Designing a nanobody against a bacterial HicA family toxin

How can a binder cover a small hydrophobic patch when charged side chains and exposed backbone lie all around it? Burying nonpolar surface is favorable, but polar groups that lose their water need new partners. This is the problem posed by a site of helices and loops on the target, a bacterial addiction module toxin of the HicA family.

Target sequence: MPRIPGVNHLDAVRALEKVGFRIIRQGKHIIMSDGVRQVALPRHNPIKAFTMGGIVQDAGLTVAEFRQLLSVRCQRHCVADRLVRRLD

Starting nanobody: ELQLVESGGGLVQAGGSLTVSCAASGSISGLIKMGWSRQAPGKERELVAEIFMTGVPLYADTVKGRFTISRDNAKNTLYLQMNSLKPEDTAMYYCAARDRSRPRGRPYAYWGQGTQVTVSG

In silico complex, binder last:
Amino acid sequence: MPRIPGVNHLDAVRALEKVGFRIIRQGKHIIMSDGVRQVALPRHNPIKAFTMGGIVQDAGLTVAEFRQLLSVRCQRHCVADRLVRRLD
Amino acid sequence: ELQLVESGGGLVQAGGSLTVSCAASGSISGLIKMGWSRQAPGKERELVAEIFMTGVPLYADTVKGRFTISRDNAKNTLYLQMNSLKPEDTAMYYCAARDRSRPRGRPYAYWGQGTQVTVSG
């Protein structure tokens, strides 16, 4: 089974935004939704591999897809840096 | 129910290029992702490329740099531009899609009938 090495929560947000998730709430966790499902990302770093695997599954992604999305460039559809920074 | 119809397959020489198209019977703008899979005789179907509703594409390693997936929501059409074709790319190419209303955990719920691509040489 492919591993998901320790992932920064902002990188996880960016990966999920690439597939249509967007932040709908921020608090102790960042809550993201694609209109059908919600996932909760912890705000601490790194997100443990086991926890990240569960989030990836809940998002409807394979591990292989998520790993590719971590390296794919985020252009017009990623706004996480602005939204997360403004609330901090 | 959404219908997908592939076209543009054919015979092409190694090193050549070909574009296959997939026409949808309805709007594709709400589909969470669309993609192309291929199956050669005697082999398992394999994912070639997929594109999410955001426009973000993912590719199999075997086609990176040679194939380009795109979607045109106004024309309800998915494309696969195939360049630098090799005999190993010979396969039936299938268009597939997933909408938001289908159960999670399944990669694709709608499939076309396929278009044959044959690369000689």

All structures and outcomes here are computed predictions, judged at the interface, and none is measured. Residues are numbered sequentially along each chain, not by an antibody scheme. Mutations are made in the current lead, which is initially the starting nanobody.

Problem 1. How would E50R change the binder's engagement with the target? Solution. It weakens predicted engagement. Binder Glu50, in CDR2, lies against target Glu65, so reversing its charge looks attractive, yet no reliable pose emerges. Binder Lys33 already pairs with that glutamate, and a second cation may compete with it.

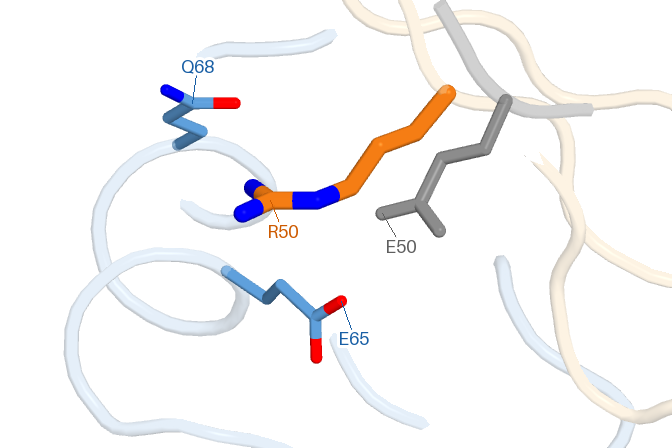
E50R near target Glu65 and Gln68, with the old side chain gray, the new one orange and target residues blue. In every panel, a dashed line is a polar contact in that particular model; the text follows the consensus of the predictions, so the two can differ.

Problem 2. Is I32M/F52Y/L58H/R100K worth synthesizing for tighter binding? Solution. No, it is predicted to bind worse. In the lead, binder Phe52 rests on target Val19 and Leu61, and binder Leu58 on target Glu65, Gln68 and Leu69. Binder Arg100 hydrogen-bonds to the backbone of target Asp34, which binder Ile32 grazes. The variant cannot be placed with confidence, perhaps because more polar side chains suit the hydrophobic patch poorly.

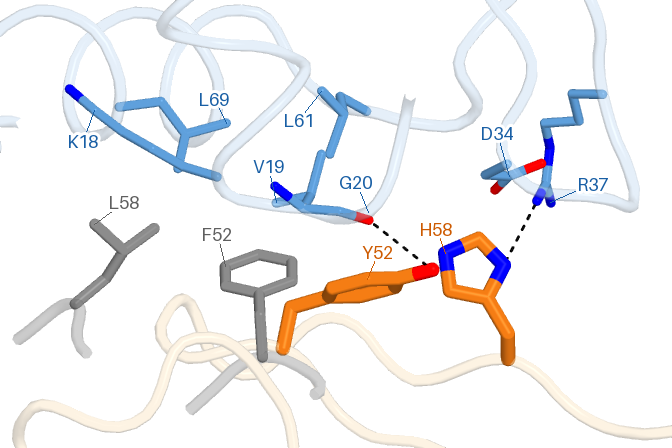
F52Y and L58H, with target Val19, Leu61 and Leu69.

Problem 3. Does K33I/T54D bind less well than the current lead? Solution. Yes, less well in the prediction, with no dependable pose. Isoleucine cannot keep binder Lys33's salt bridge to target Glu65. Binder Thr54 touches target Lys18 and Val19 and hydrogen-bonds to the former's backbone, a setting where aspartate may be costly to desolvate.

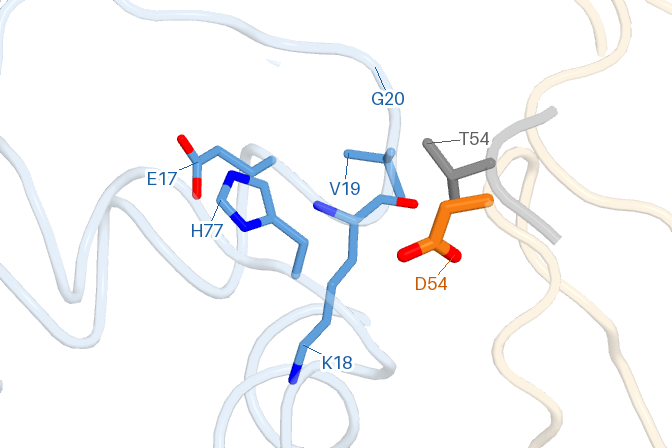
T54D, with target Glu17, Lys18 and Val19.

Problem 4. How would I32N/K33R/M34L/T54D change engagement? Solution. Modelled engagement weakens, and the pose becomes uncertain. Binder Ile32 and Met34 contribute little direct contact, and arginine preserves the charge at position 33. Suspicion again falls on replacing binder Thr54, although that mutation is not isolated.

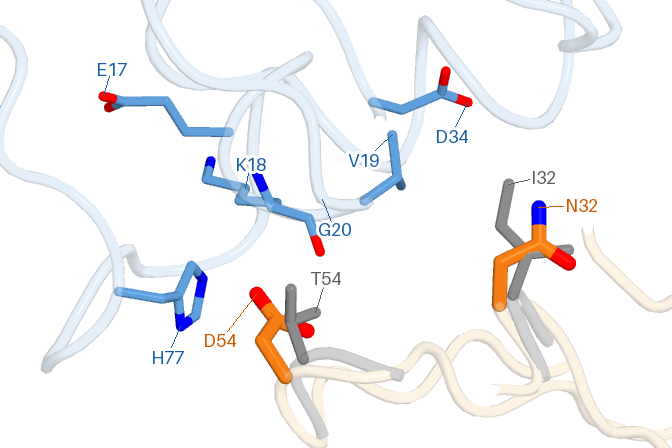
T54D and I32N laid onto the earlier pose, with target Lys18, Val19 and Asp34.

Problem 5. Is E50D/F52T worth making for tighter binding? Solution. No, weaker binding is expected. Aspartate retains the negative charge that faces target Glu65 in the lead, while threonine removes the ring covering target Val19 and Leu61. No convincing pose results, plausibly because packing is lost with the charge mismatch unresolved.

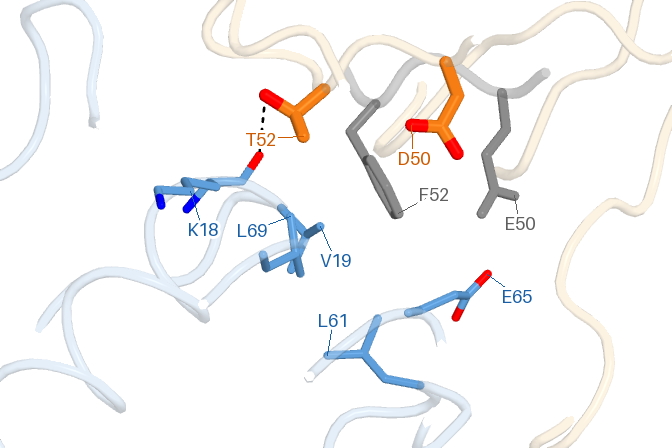
F52T and E50D, with target Val19, Leu61 and Glu65.

Problem 6. Does K33L/M34L/V56T/L58N bind less well than the current lead? Solution. Yes, predicted binding is weaker. Leucine at binder position 33 cannot pair with target Glu65, and polar residues replace binder Val56 and Leu58, which lie against target Lys18 and Leu69 respectively. Either loss could matter, but the variant has no reliable pose to inspect.

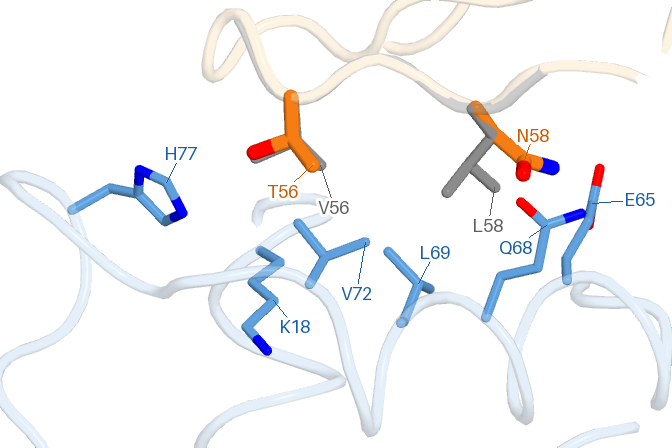
V56T and L58N laid onto the earlier pose, with target Lys18, Gln68 and Leu69.

Problem 7. How would K33R/E50R/M53G/R106E change engagement? Solution. It greatly strengthens predicted engagement, and this design becomes the current lead. The pose shifts. Binder Arg50 takes over the salt bridge to target Glu65 and hydrogen-bonds to the backbone of target Gly60. Binder Arg33 pairs with target Asp34 and bonds to the backbone of target Ala59 and Gly60, despite approaching target Arg37. Binder positions 53 and 106 make no steady contact before or after. Since E50R alone fares worse, the arginines may cooperate, each giving its hydrogen-bond donors to a separate acid and nearby backbone, though the other mutations may contribute.

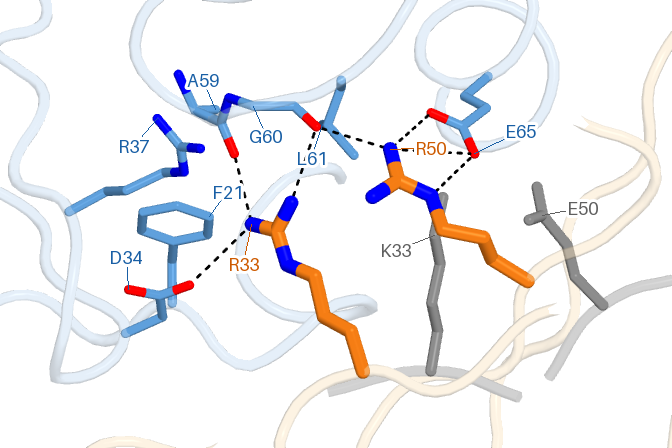
K33R and E50R, with target Asp34, Ala59, Gly60 and Glu65.

Problem 8. Is V56A/L58V worth synthesizing for tighter binding? Solution. No, it is predicted to bind far worse, without a credible pose. Both CDR2 side chains stay nonpolar but shrink. They probably no longer reach target Lys18 and the helix bearing Glu65, Gln68 and Leu69, suggesting that size matters here.

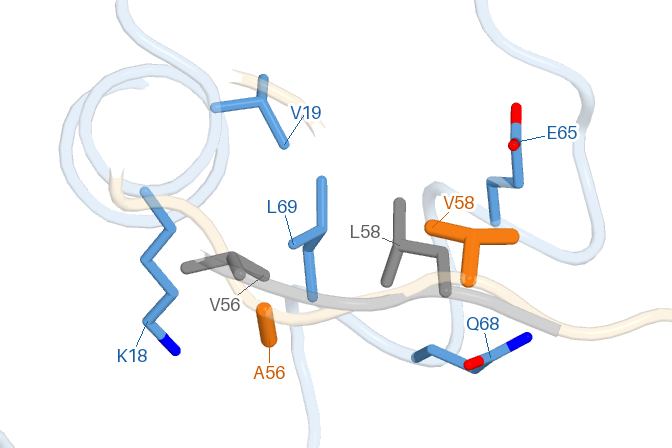
L58V and V56A laid onto the earlier pose, with target Lys18, Glu65 and Leu69.

Problem 9. Does L58I/Y59I/R100E/R104S bind less well than the current lead? Solution. Yes, far less well by prediction. In the lead, binder Tyr59 bonds through its backbone to target Gln68, binder Arg100 leans on target Val36, and binder Arg104 sits near target Arg37. Any relief of that last repulsion is insufficient, and no trustworthy pose remains. Beta-branching at binder positions 58 and 59 may spoil the fit against the helix, though the charge reversal could also hurt.

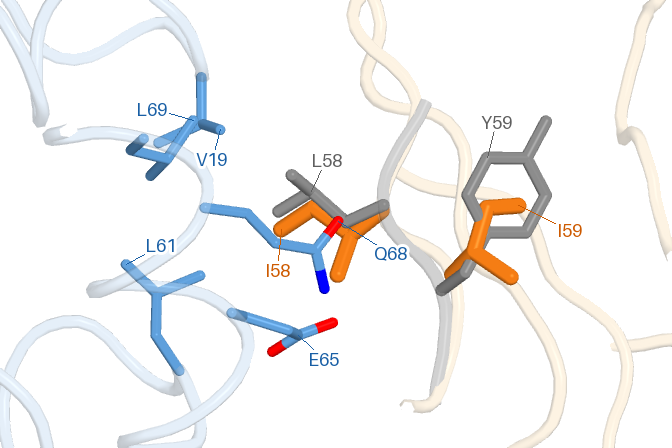
L58I and Y59I laid onto the earlier pose, with target Glu65, Gln68 and Leu69.

Problem 10. How would R50E/V56I change engagement? Solution. It weakens computed engagement. Binder Glu50 again faces the like charge of target Glu65. The pose shifts, and binder Arg33 turns to that glutamate, abandoning target Asp34 and Ala59. Binder Ile56 keeps the contact with target Lys18 and adds Gln75, apparently without compensating.

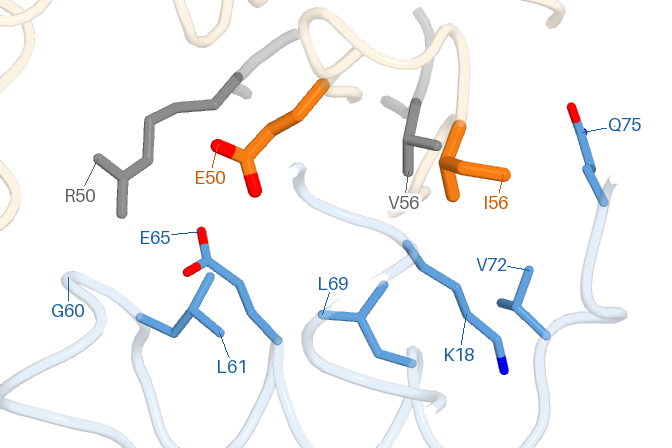
V56I and R50E, with target Lys18, Glu65 and Gln75.

Problem 11. Is I32T/R50E/G53M/P107V worth making for tighter binding? Solution. No, it is expected to bind worse. Binder position 50 loses its bonds to target Gly60 and Glu65, and binder Arg33 switches acids again in a shifted pose. Binder Thr32 gives up isoleucine's packing on target Val36, binder Val107 loses proline's faint touch on target Arg37, and binder Met53 finds no steady partner.

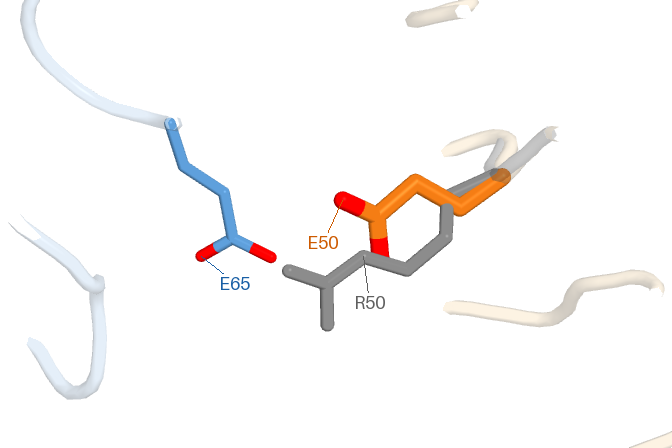
R50E near target Glu65, with the old binder laid onto the new pose.

Problem 12. Does P103G/G105P bind less well than the current lead? Solution. No, it is predicted to bind better, and both mutations are carried forward. Neither CDR3 position touches the target steadily, and the only new interaction brings binder Arg98 near the like charge of target Arg37. The contacts do not explain the gain, but moving the proline may favor a useful loop shape.

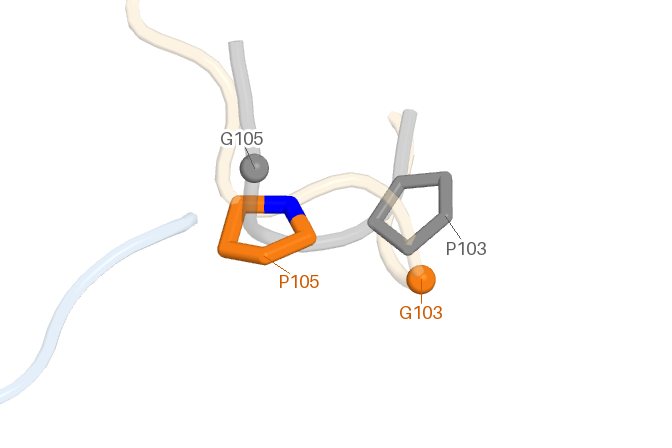
G105P and P103G, with no target residue close enough to draw.

Problem 13. How would R50E/V56I change engagement in this new lead? Solution. Predicted engagement weakens again. Binder Ile56 touches target Lys18 and Val72, and the backbone of binder Pro105 bonds to target Arg37. However, binder Arg50's bonds vanish and binder Arg33 leaves target Asp34 and Ala59 for Glu65, which seems to outweigh those additions.

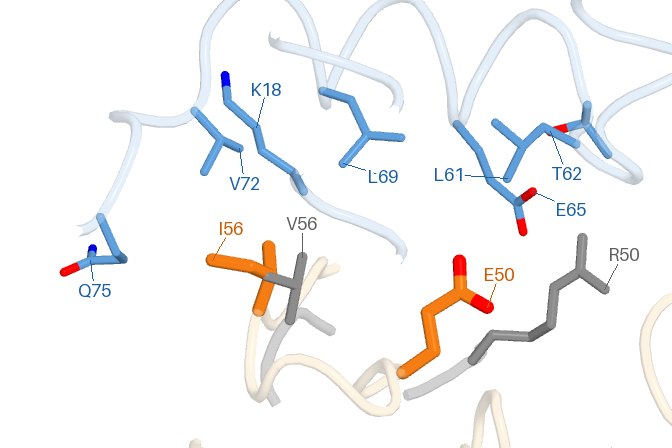
V56I and R50E, with target Lys18, Glu65 and Val72.

Problem 14. Is S101D worth synthesizing for tighter binding? Solution. Yes, likely so, as predicted binding improves and it becomes the current lead. Neither serine nor aspartate at this CDR3 position holds a target contact, and binder Arg100 loses a hydrogen bond to the backbone of target Asp34. The contacts leave the gain unexplained, though an acid might stabilize this arginine-rich loop.

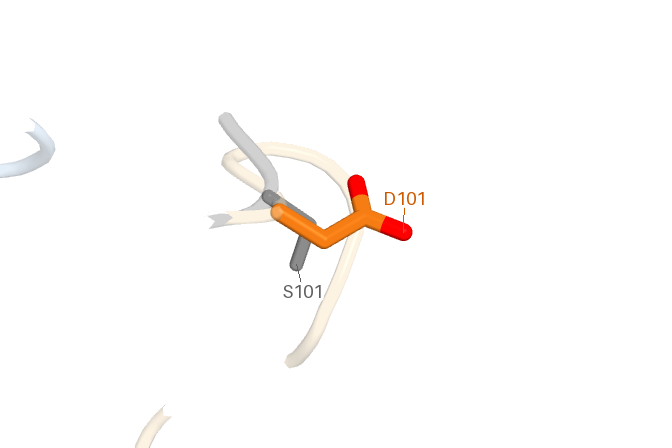
S101D, with no target residue close enough to draw.

Problem 15. Does I32K/R33S/V56R/R102V bind less well than the current lead? Solution. Yes, modelled binding is much weaker, with no secure pose. Serine is probably too short to reproduce binder Arg33's bonds to target Asp34, Ala59 and Gly60. Cations also replace binder Ile32 on target Val36 and binder Val56 beside the positive target Lys18. Binder Arg102 only brushes target Gly35 and Val36, but the blame cannot be apportioned.

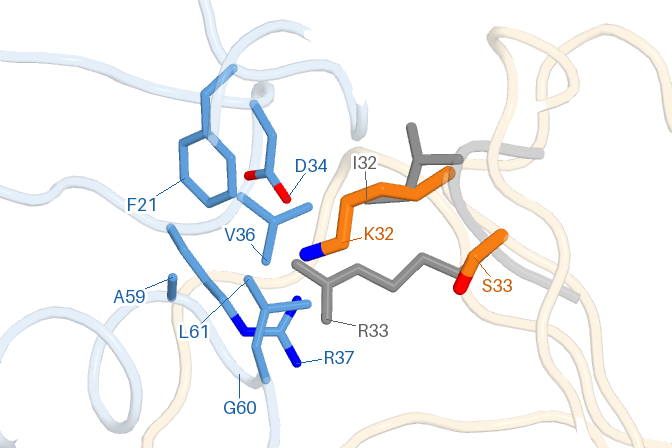
R33S and I32K laid onto the earlier pose, with target Asp34, Val36, Ala59 and Gly60.

Problem 16. How would G30S/R50E change engagement? Solution. It weakens predicted engagement. Binder position 30 makes no steady contact either way, while binder Glu50 trades a salt bridge for repulsion from target Glu65 and binder Arg33 again leaves target Asp34. Every design that restores Glu50 shows this switch and fares worse, which implicates R50E without isolating it.

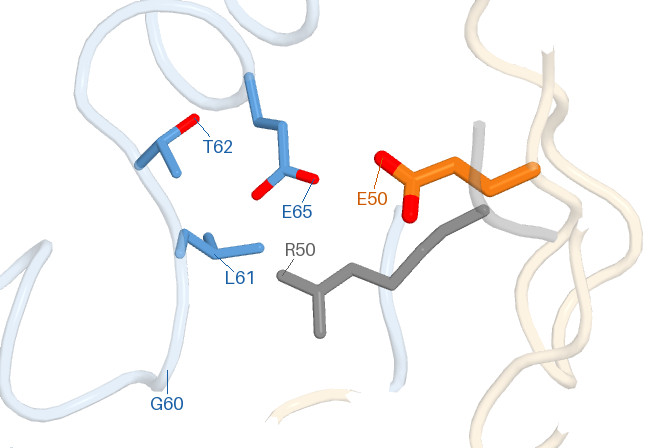
R50E, with target Gly60 and Glu65.

The best design overall comes from Problem 14 and carries K33R/E50R/M53G/S101D/P103G/G105P/R106E. It is predicted to bind far better than the starting nanobody, with moderate confidence in its interface.

Final sequence: ELQLVESGGGLVQAGGSLTVSCAASGSISGLIRMGWSRQAPGKERELVARIFGTGVPLYADTVKGRFTISRDNAKNTLYLQMNSLKPEDTAMYYCAARDRDRGRPEPYAYWGQGTQVTVSG

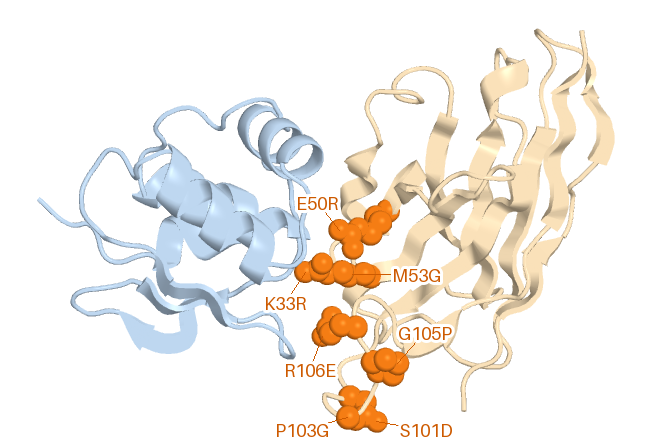
The final complex, with the target pale blue, the binder pale orange and side chains that differ from the start as orange spheres.

For this target, the predictions favor arginines together at binder positions 33 and 50, pairing with target Asp34 and Glu65 and bonding to the loop backbone at target Ala59 and Gly60. They also favor keeping the surrounding packing: binder Phe52's ring on target Val19 and Leu61, binder Leu58 against the helix, neutral Thr54 and nonpolar Val56 of the binder beside target Lys18, and binder Ile32 on target Val36. In CDR3, they favor the relocated proline and Asp101, and binder Glu106 pairs with target Arg37 in the final model.

The predictions argue against returning an acid to binder position 50, shortening position 33, or making the CDR2 packing residues smaller or more polar. Most of these lessons rest on combined mutations, so they are firmer for the pattern than for any single residue.